# Nanobody mutants against a VapC family toxin

A tryptophan on one of the target's helices marks the site considered here, amid leucines, phenylalanines and methionines with a few charged neighbours. The target is a VapC family toxin from a type II toxin-antitoxin system of Anaerolineae, and the binder is a nanobody. All structures and binding effects described here are computed, and none is measured.

Target sequence: MKSKFDVLIDSDAFVGWLLPADAHADHATKQFLAFEQSSTAIVTTNWVIAETATVLSHRKGQDLARLFLSMMEEGKFPIIRIDERLEEEAFAVFKTQEKKGTSMTDCANVAVMQRFAISYIYSFDRFYKHQRLDFEVVSS

Starting nanobody: EVQLVESGGGLVQTGDSLRLSCAASGSTFDSSMVAWFRQAPGKQRELVARVYYDGDTAYADFAKVRFTISRDTAKQTVYLQMSSLRPEDTAVYYCAVMSFYGSYWGQGTQVTVSS

Here is the predicted structure of the unmutated complex.
């Protein structure tokens, strides 16, 4: 069965897009353009949005975090909502994985990719490269 | 709908300067990243410089020293000031307004740098 979405977008990709000082800014700028040019179906989650807004507020300020939320709302960016079942699946991923400091958001991303058969994640987090999963990482 | 009008290209000699302009019509730049790209014959289009919604800027390595991107909010115009031009800067230069899931492009302006 073919997934409705091709790529799940992680928080560090949005941060790279919005912060020129971020180490991934050049990559994110080019990669989002590439997704558009190839008509790639991108999606994120409500937990990624919450994490991204918090990170932007801390790293730059509240005005940037507000702009991000407005862009997501006005652009009608596709969002998979983490419901109770996906939350339970995310907790299971978190309990099973062994890397110190892995975020619950990363674990929810894995659960979403498995449930929705999403083949790719756009993330710079090495967590995804060390998972024994049937999906690939878009980075570098 | 945003329409972008690029200007300022032309034929110049090595060492010369040019200022490219990108003016938006029908809409504003206020909440958008604006970028300059270039494409030389036989090469892929490459990012040159970008200016963010808050005025922060970023540059490709080849552009950091010789090129300056700036925004004039009053005129809704973005500029690319190019100095110390070299033959390898010969390309069509494109202005783009970019977002996560959409971009608008100008038609491009030719810059040709002769030795």
């Amino acid at each position: 069965m073919k997934s409705k979405f091709d790529v799940l977008i992680d928080s560090d990709a949005f941060v790279g897009w919005l912060l020129p000082a971020d180490a991934h800014a050049d990559h994110a700028t080019k990669q989002f353009l590439a997704f558009e040019q190839s008509s790639t179906a991108i999606v994120t989650t409500n937990w990624v949005i919450a994490e991204t807004a918090t990170v932007l507020s801390h790293r730059k300020g509240q005005d940037l975090a507000r702009l991000f939320l407005s862009m997501m709302e006005e652009g009608k960016f596709p969002i998979i909502r983490i419901d109770e079942r996906l939350e339970e699946e995310a907790f299971a991923v978190f309990k099973t994985q062994e890397k110190k400091g892995t975020s619950m958001t990363d674990c929810a991303n894995v659960a979403v990719m498995q449930r929705f058969a999403i083949s790719y994640i756009y993330s710079f987090d090495r967590f995804y490269k060390h998972q024994r999963l049937d999906f690939e990482v878009v980075s570098s | 709908e945003v329409q972008l009008v690029e200007s300022g290209g032309g034929l110049v000699q090595t060492g010369d300067s040019l200022r490219l302009s990108c003016a938006a019509s029908g809409s504003t730049f206020d909440s958008s990243m604006v970028a300059w790209f270039r494409q030389a014959p036989g090469k892929q289009r490459e990012l040159v410089a970008r200016v963010y919604y808050d005025g922060d800027t970023a540059y490709a390595d080849f552009a950091k020293v010789r090129f300056t991107i700036s925004r004039d909010t009053a005129k809704q115009t973005v500029y690319l000031q190019m100095s110390s031009l070299r033959p390898e800067d010969t390309a069509v230069y494109y202005c783009a307004v970019m977002s996560f899931y959409g971009s608008y492009w100008g038609q491009g302006t030719q810059v040709t740098v002769s030795s």

Numbering runs sequentially along each chain rather than by an antibody scheme. Every change is in the nanobody, and residues of the toxin are marked as the target's. Each mutant is made from, and compared with, the best design so far, initially the starting nanobody.

Mutant 1. Together, p.Tyr52Glu in CDR2 and p.Phe100Tyr in CDR3 bring a large predicted loss. Beforehand, Tyr52 rests on target Leu18 and Pro20, while Phe100 fills a pocket formed by target Phe14, Trp17, Leu18, Phe32, Phe68, Met71, Met72 and Phe77. Both changes add polarity at nonpolar surfaces, but the mutant cannot be placed reliably and their effects cannot be separated.

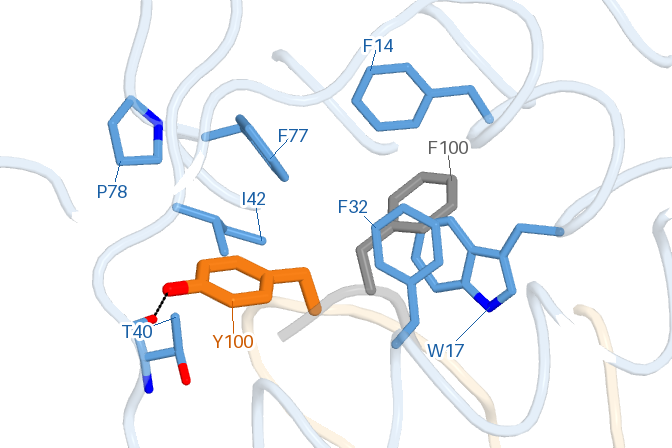
The p.Phe100Tyr change with target Phe14, Trp17, Phe32 and Phe77, showing the old side chain in gray, the new one in orange and target residues in blue. Only one of the repeated predictions is pictured each time, with dashes for its possible hydrogen bonds; some don't hold up in repeat predictions, and the text doesn't count them.

Mutant 2. With p.Phe100Tyr alone, predicted affinity falls. The ring gives up most of its pocket contacts and lies against target Gly75 and Phe77, hydrogen bonding to their backbone. The hydroxyl probably suits the oily pocket poorly, and the new bonds do not appear to repay the lost packing.

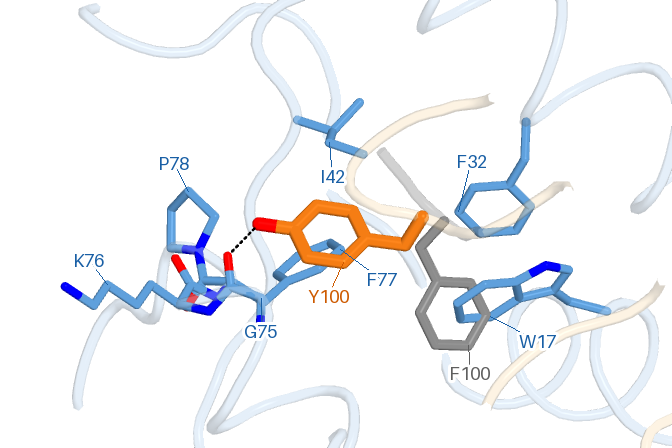
The p.Phe100Tyr change with target Trp17, Phe32, Gly75 and Phe77.

Mutant 3. The combination of p.Tyr53Ile, p.Asp54Gly, p.Phe100Tyr and p.Gly102Leu comes out behind in the prediction. In CDR2, Ile53 adds packing against target Leu18 and Met71 but loses the tyrosine's hydrogen bond to the Leu18 backbone, and Gly54 forfeits a salt bridge to target Lys60. Tyr100 keeps only part of the pocket, while Leu102, like the glycine before it, merely grazes target Glu36.

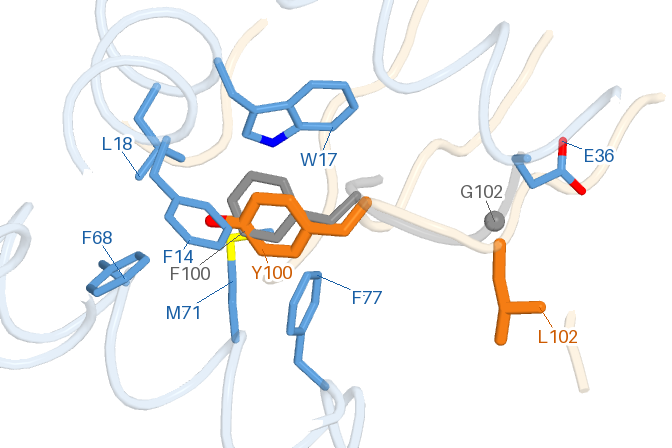
The p.Phe100Tyr and p.Gly102Leu changes with target Phe14, Glu36, Met71 and Phe77.

Mutant 4. Predicted affinity rises with p.Asp56Arg in CDR2 and p.Ser99Arg in CDR3, and this becomes the best design so far. Position 56 still touches target Pro20, but its salt bridge to target Lys60 gives way to a pairing of like charges. Arg99 only brushes the target, including the acidic Glu36 and Glu74. A loose electrostatic attraction is possible, but the contacts do not clearly explain the gain.

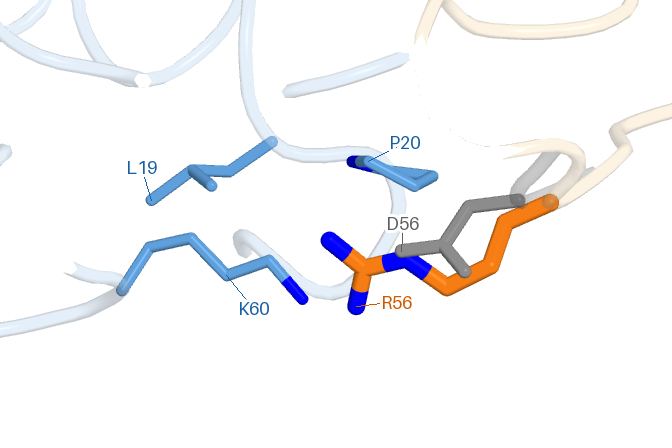
The p.Asp56Arg change with target Leu19, Pro20 and Lys60.

Mutant 5. In CDR3, p.Tyr101Leu is predicted to be advantageous and is carried forward. Leucine lies against target Ile42 and Phe77, just as tyrosine does. An aromatic ring seems unnecessary here, although the unchanged contacts leave the improvement unexplained.

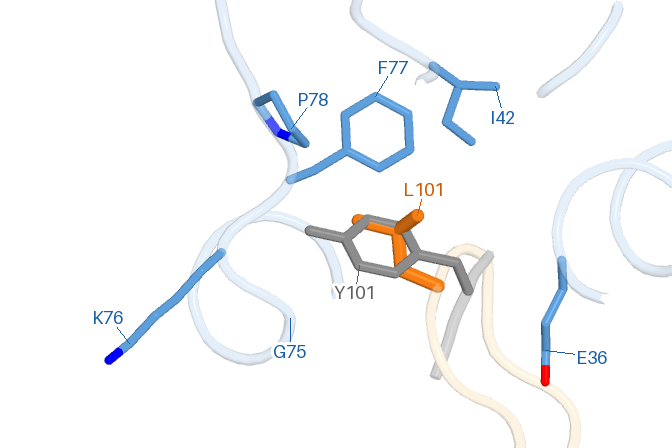
The p.Tyr101Leu change with target Ile42, Phe77 and Pro78.

Mutant 6. The set p.Tyr52Phe, p.Arg99Lys, p.Phe100Val and p.Ser103Gly is predicted to be severely damaging. No dependable binding geometry emerges. Valine is probably too small for the pocket around Phe100, and glycine lacks the hydroxyl with which Ser103 bonds to target Glu36, but no single change can be blamed.

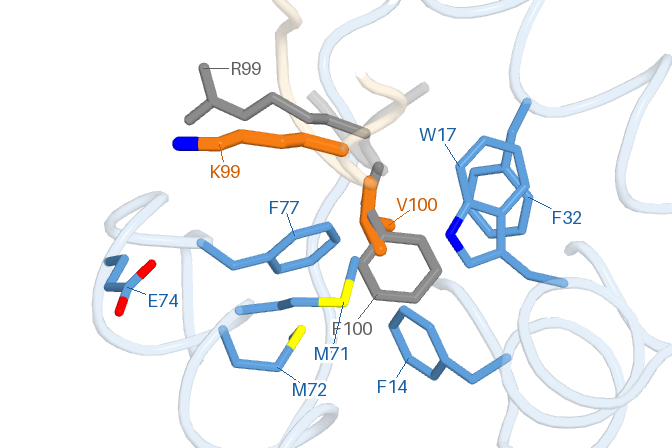
The p.Phe100Val and p.Arg99Lys changes with target Phe14, Trp17, Glu74 and Phe77.

Mutant 7. Combining p.Phe29Ile, p.Met33Phe, p.Leu101Arg and p.Ser103Asn yields a predicted gain and a new best design so far. In CDR1, position 29 makes no lasting contact before or after, whereas Phe33 extends the methionine's contact with target Trp17 to Leu18, Leu67 and Met71. Arg101 keeps target Ile42 and Phe77, reaches Pro78, and hydrogen bonds to the backbone of Gly75 and Lys76. Asn103 retains the bonds to target Glu36 and also packs against it. Meanwhile, Arg50 in CDR2 exchanges a salt bridge to target Asp26 for packing and a backbone hydrogen bond with Trp17. The broader interface plausibly accounts for the gain, though no individual change can be credited.

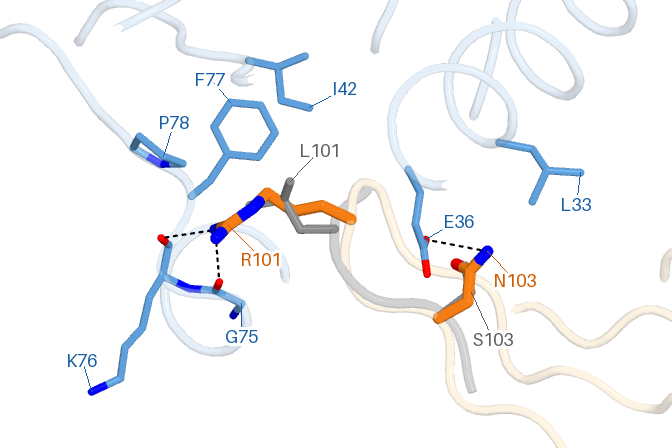
The p.Leu101Arg and p.Ser103Asn changes with target Glu36, Ile42, Gly75, Lys76 and Phe77.

Mutant 8. The pair p.Arg56Glu and p.Asn103Thr leaves predicted affinity about level, and is not adopted. Glu56 restores a salt bridge to target Lys60, while Thr103 keeps the hydrogen bonds to target Glu36 without the packing. Either the effects cancel or neither matters much.

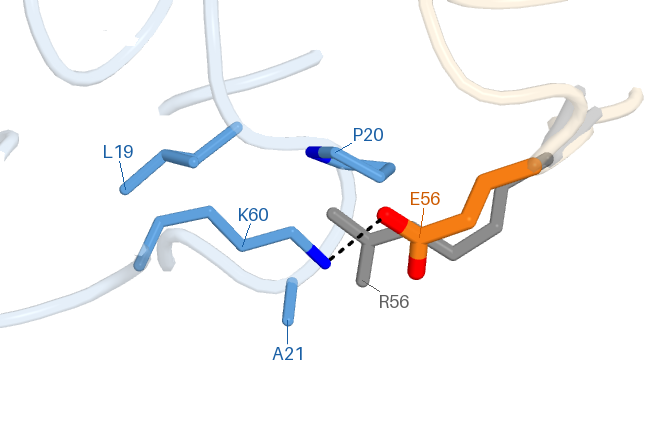
The p.Arg56Glu change with target Pro20 and Lys60.

Mutant 9. A mutant carrying p.Ser31Thr, p.Met98Leu, p.Arg99Ser and p.Asn103Thr is inferior by the score. Thr31 loses a faint contact with target Leu67, and Leu98 and Thr103 both pick up target Leu33. Ser99 no longer approaches target Glu74 and Gly75, and the unchanged Arg50 stops packing against target Trp17. Either of these last two losses may contribute, but neither is tested separately.

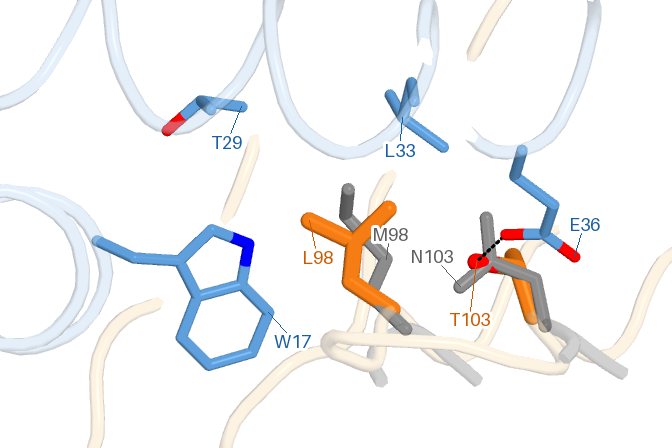
The p.Asn103Thr and p.Met98Leu changes with target Trp17, Leu33 and Glu36.

Mutant 10. With p.Ser31Gly, p.Tyr52His, p.Tyr53Leu and p.Phe100Leu, predicted affinity falls sharply. The nanobody shifts on the toxin, so that His52 and Leu53 abandon their nonpolar partners for target Glu74. Gly31 makes no stable contact, and Leu100 touches only target Trp17, Gly75 and Phe77. Replacing three aromatic side chains at once probably removes the packing that holds the original orientation.

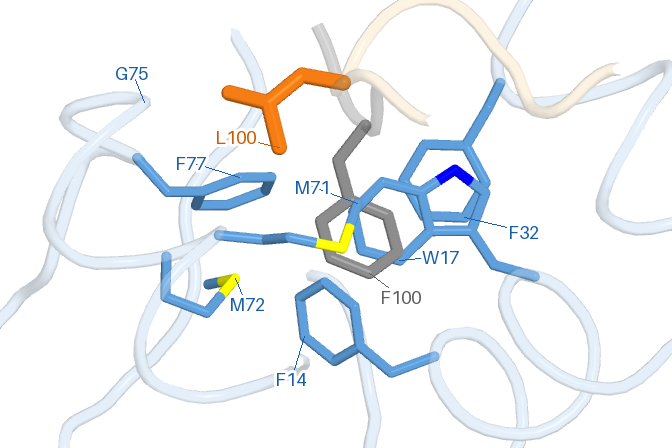
The p.Phe100Leu change with target Phe14, Trp17, Gly75 and Phe77.

Mutant 11. The changes p.Phe33Leu, p.Tyr52Ser, p.Tyr53Ile and p.Arg99Gln come out far behind in the prediction. Of their earlier partners, the nanobody's Leu33 keeps only target Trp17, and Ser52 only target Pro20. Ile53 still meets target Leu64 and Leu67, and Gln99 remains peripheral. Both smaller residues at 33 and 52 let go of target Leu18, which suggests that poorer coverage of this patch is costly.

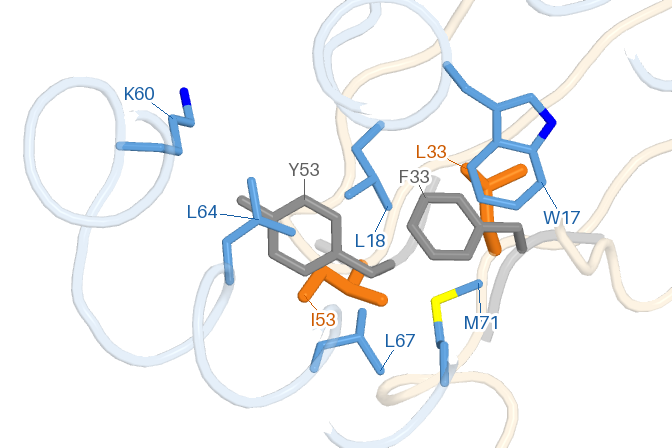
The p.Tyr53Ile and p.Phe33Leu changes with target Trp17, Leu18, Leu64 and Leu67.

Mutant 12. On its own, p.Arg56Tyr is predicted to be tolerated, with no clear gain, and Arg56 stays. Tyrosine preserves the contact with target Pro20 and removes the positive charge beside target Lys60, while Tyr52 loses touch with target Leu19. The apparent charge repulsion seems to cost little.

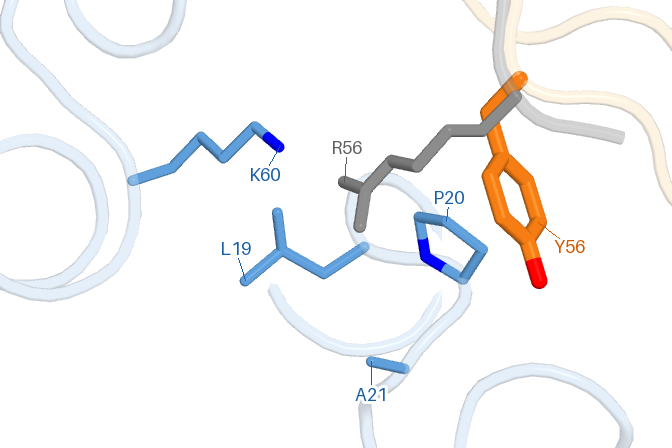
The p.Arg56Tyr change with target Leu19, Pro20 and Lys60.

Mutant 13. For p.Arg50Phe with p.Asn103Asp, the result is a large predicted loss. Arg50 packs against and hydrogen bonds to both target Trp17 and Thr29, whereas Phe50 finds no steady partner. Asp103 loses the hydrogen bonds to target Glu36, as might be expected when two carboxylates meet. Both changes may contribute.

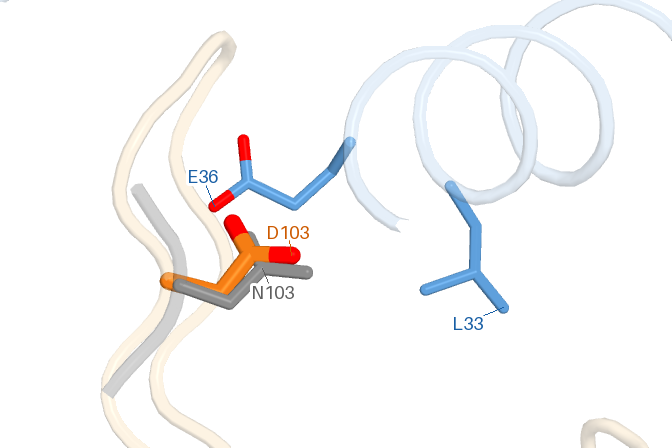
The p.Asn103Asp change with target Leu33 and Glu36.

Mutant 14. Pairing p.Phe33Ala with p.Tyr52Phe is predicted to be highly damaging. Ala33 scarcely reaches target Trp17 and loses Leu18, Leu67 and Met71, while Phe52 keeps target Leu18 and Pro20 but not Leu19. Gly102 also loses its backbone bond to target Glu36. The space left at position 33 is the likelier cause, though it is not isolated.

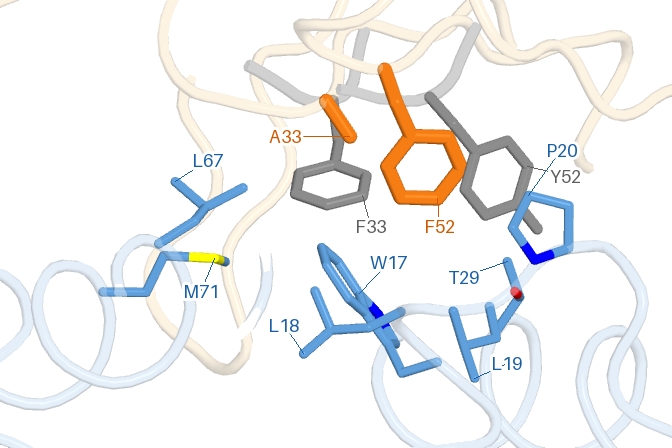
The p.Tyr52Phe and p.Phe33Ala changes with target Trp17, Leu18, Pro20 and Met71.

Mutant 15. The CDR1 change p.Ser32Arg is essentially neutral in the prediction and is not kept. Neither serine nor arginine engages the target consistently, which probably explains why the added bulk and charge make little difference.

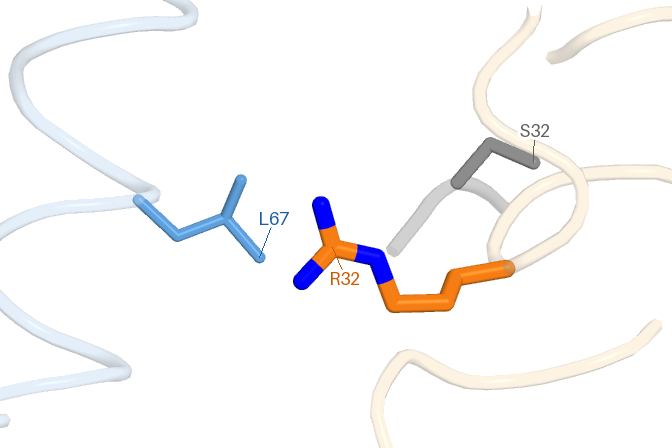
The p.Ser32Arg change with target Leu67.

Mutant 16. Predicted affinity falls steeply with p.Arg50Ala. Alanine makes none of the arginine's contacts with target Trp17 and Thr29, and nearby Tyr52 loses target Leu18 and Leu19. This single change suggests that the long, hydrogen-bonding side chain both grips the target and supports its neighbour.

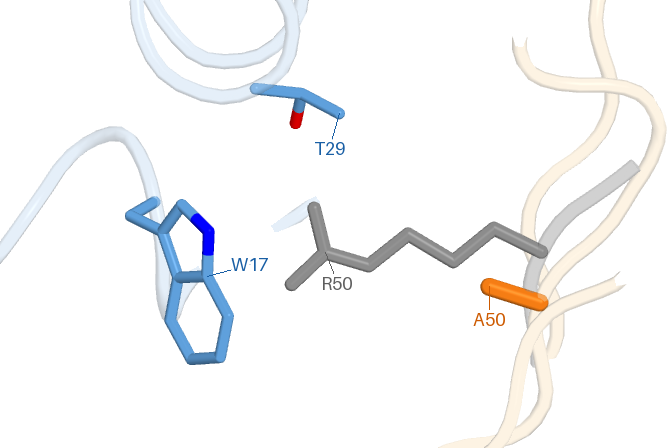
The p.Arg50Ala change with target Trp17 and Thr29.

Mutant 17. With p.Arg56Leu, predicted affinity is about unchanged, and the change is not adopted. Leucine rests on target Pro20, as aspartate, arginine, glutamate and tyrosine all do at this position. Charge here appears to matter little, which hints that the gain in mutant 4 owes more to Arg99.

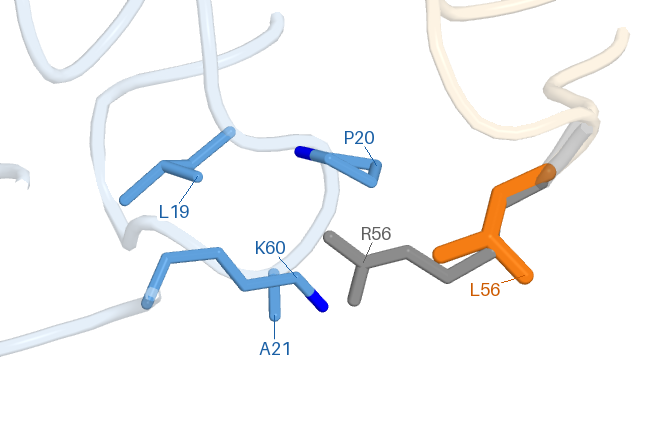
The p.Arg56Leu change with target Pro20 and Lys60.

The best design overall is mutant 7, which is far superior to the starting nanobody by the score and has a confidently predicted interface. It differs from the start by p.Phe29Ile, p.Met33Phe, p.Asp56Arg, p.Ser99Arg, p.Tyr101Arg and p.Ser103Asn.

Final nanobody: EVQLVESGGGLVQTGDSLRLSCAASGSTIDSSFVAWFRQAPGKQRELVARVYYDGRTAYADFAKVRFTISRDTAKQTVYLQMSSLRPEDTAVYYCAVMRFRGNYWGQGTQVTVSS

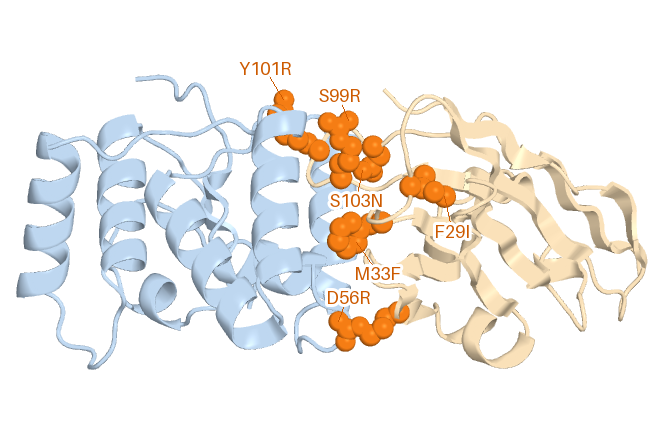
The whole final complex, with the target in pale blue, the nanobody in pale orange and the side chains that differ from the start as orange spheres.

The predictions favor a binder that covers the nonpolar surface around target Trp17 and Leu18 with large side chains and adds hydrogen bonds around it. The best support is for Phe100 in the hydrophobic pocket and Arg50 against target Trp17 and Thr29, since a single change at either brings a predicted loss. Evidence from combined changes also favors Phe33 and Tyr52 over target Leu18, and a neutral hydrogen-bonding residue at 103 facing target Glu36. At 101, leucine is preferred to tyrosine beside target Ile42 and Phe77, and the best design has an arginine that also bonds to the nearby backbone. Tyr53, Asp54 and Arg99 are retained, with their individual value unresolved, while positions 32 and 56 appear permissive.

The predictions argue against a hydroxyl at 100 and against removing Arg50. Less directly, they disfavor smaller side chains at 33, 52 or 100 and an acid beside target Glu36. They offer no clear reward for a salt bridge from position 56 to target Lys60.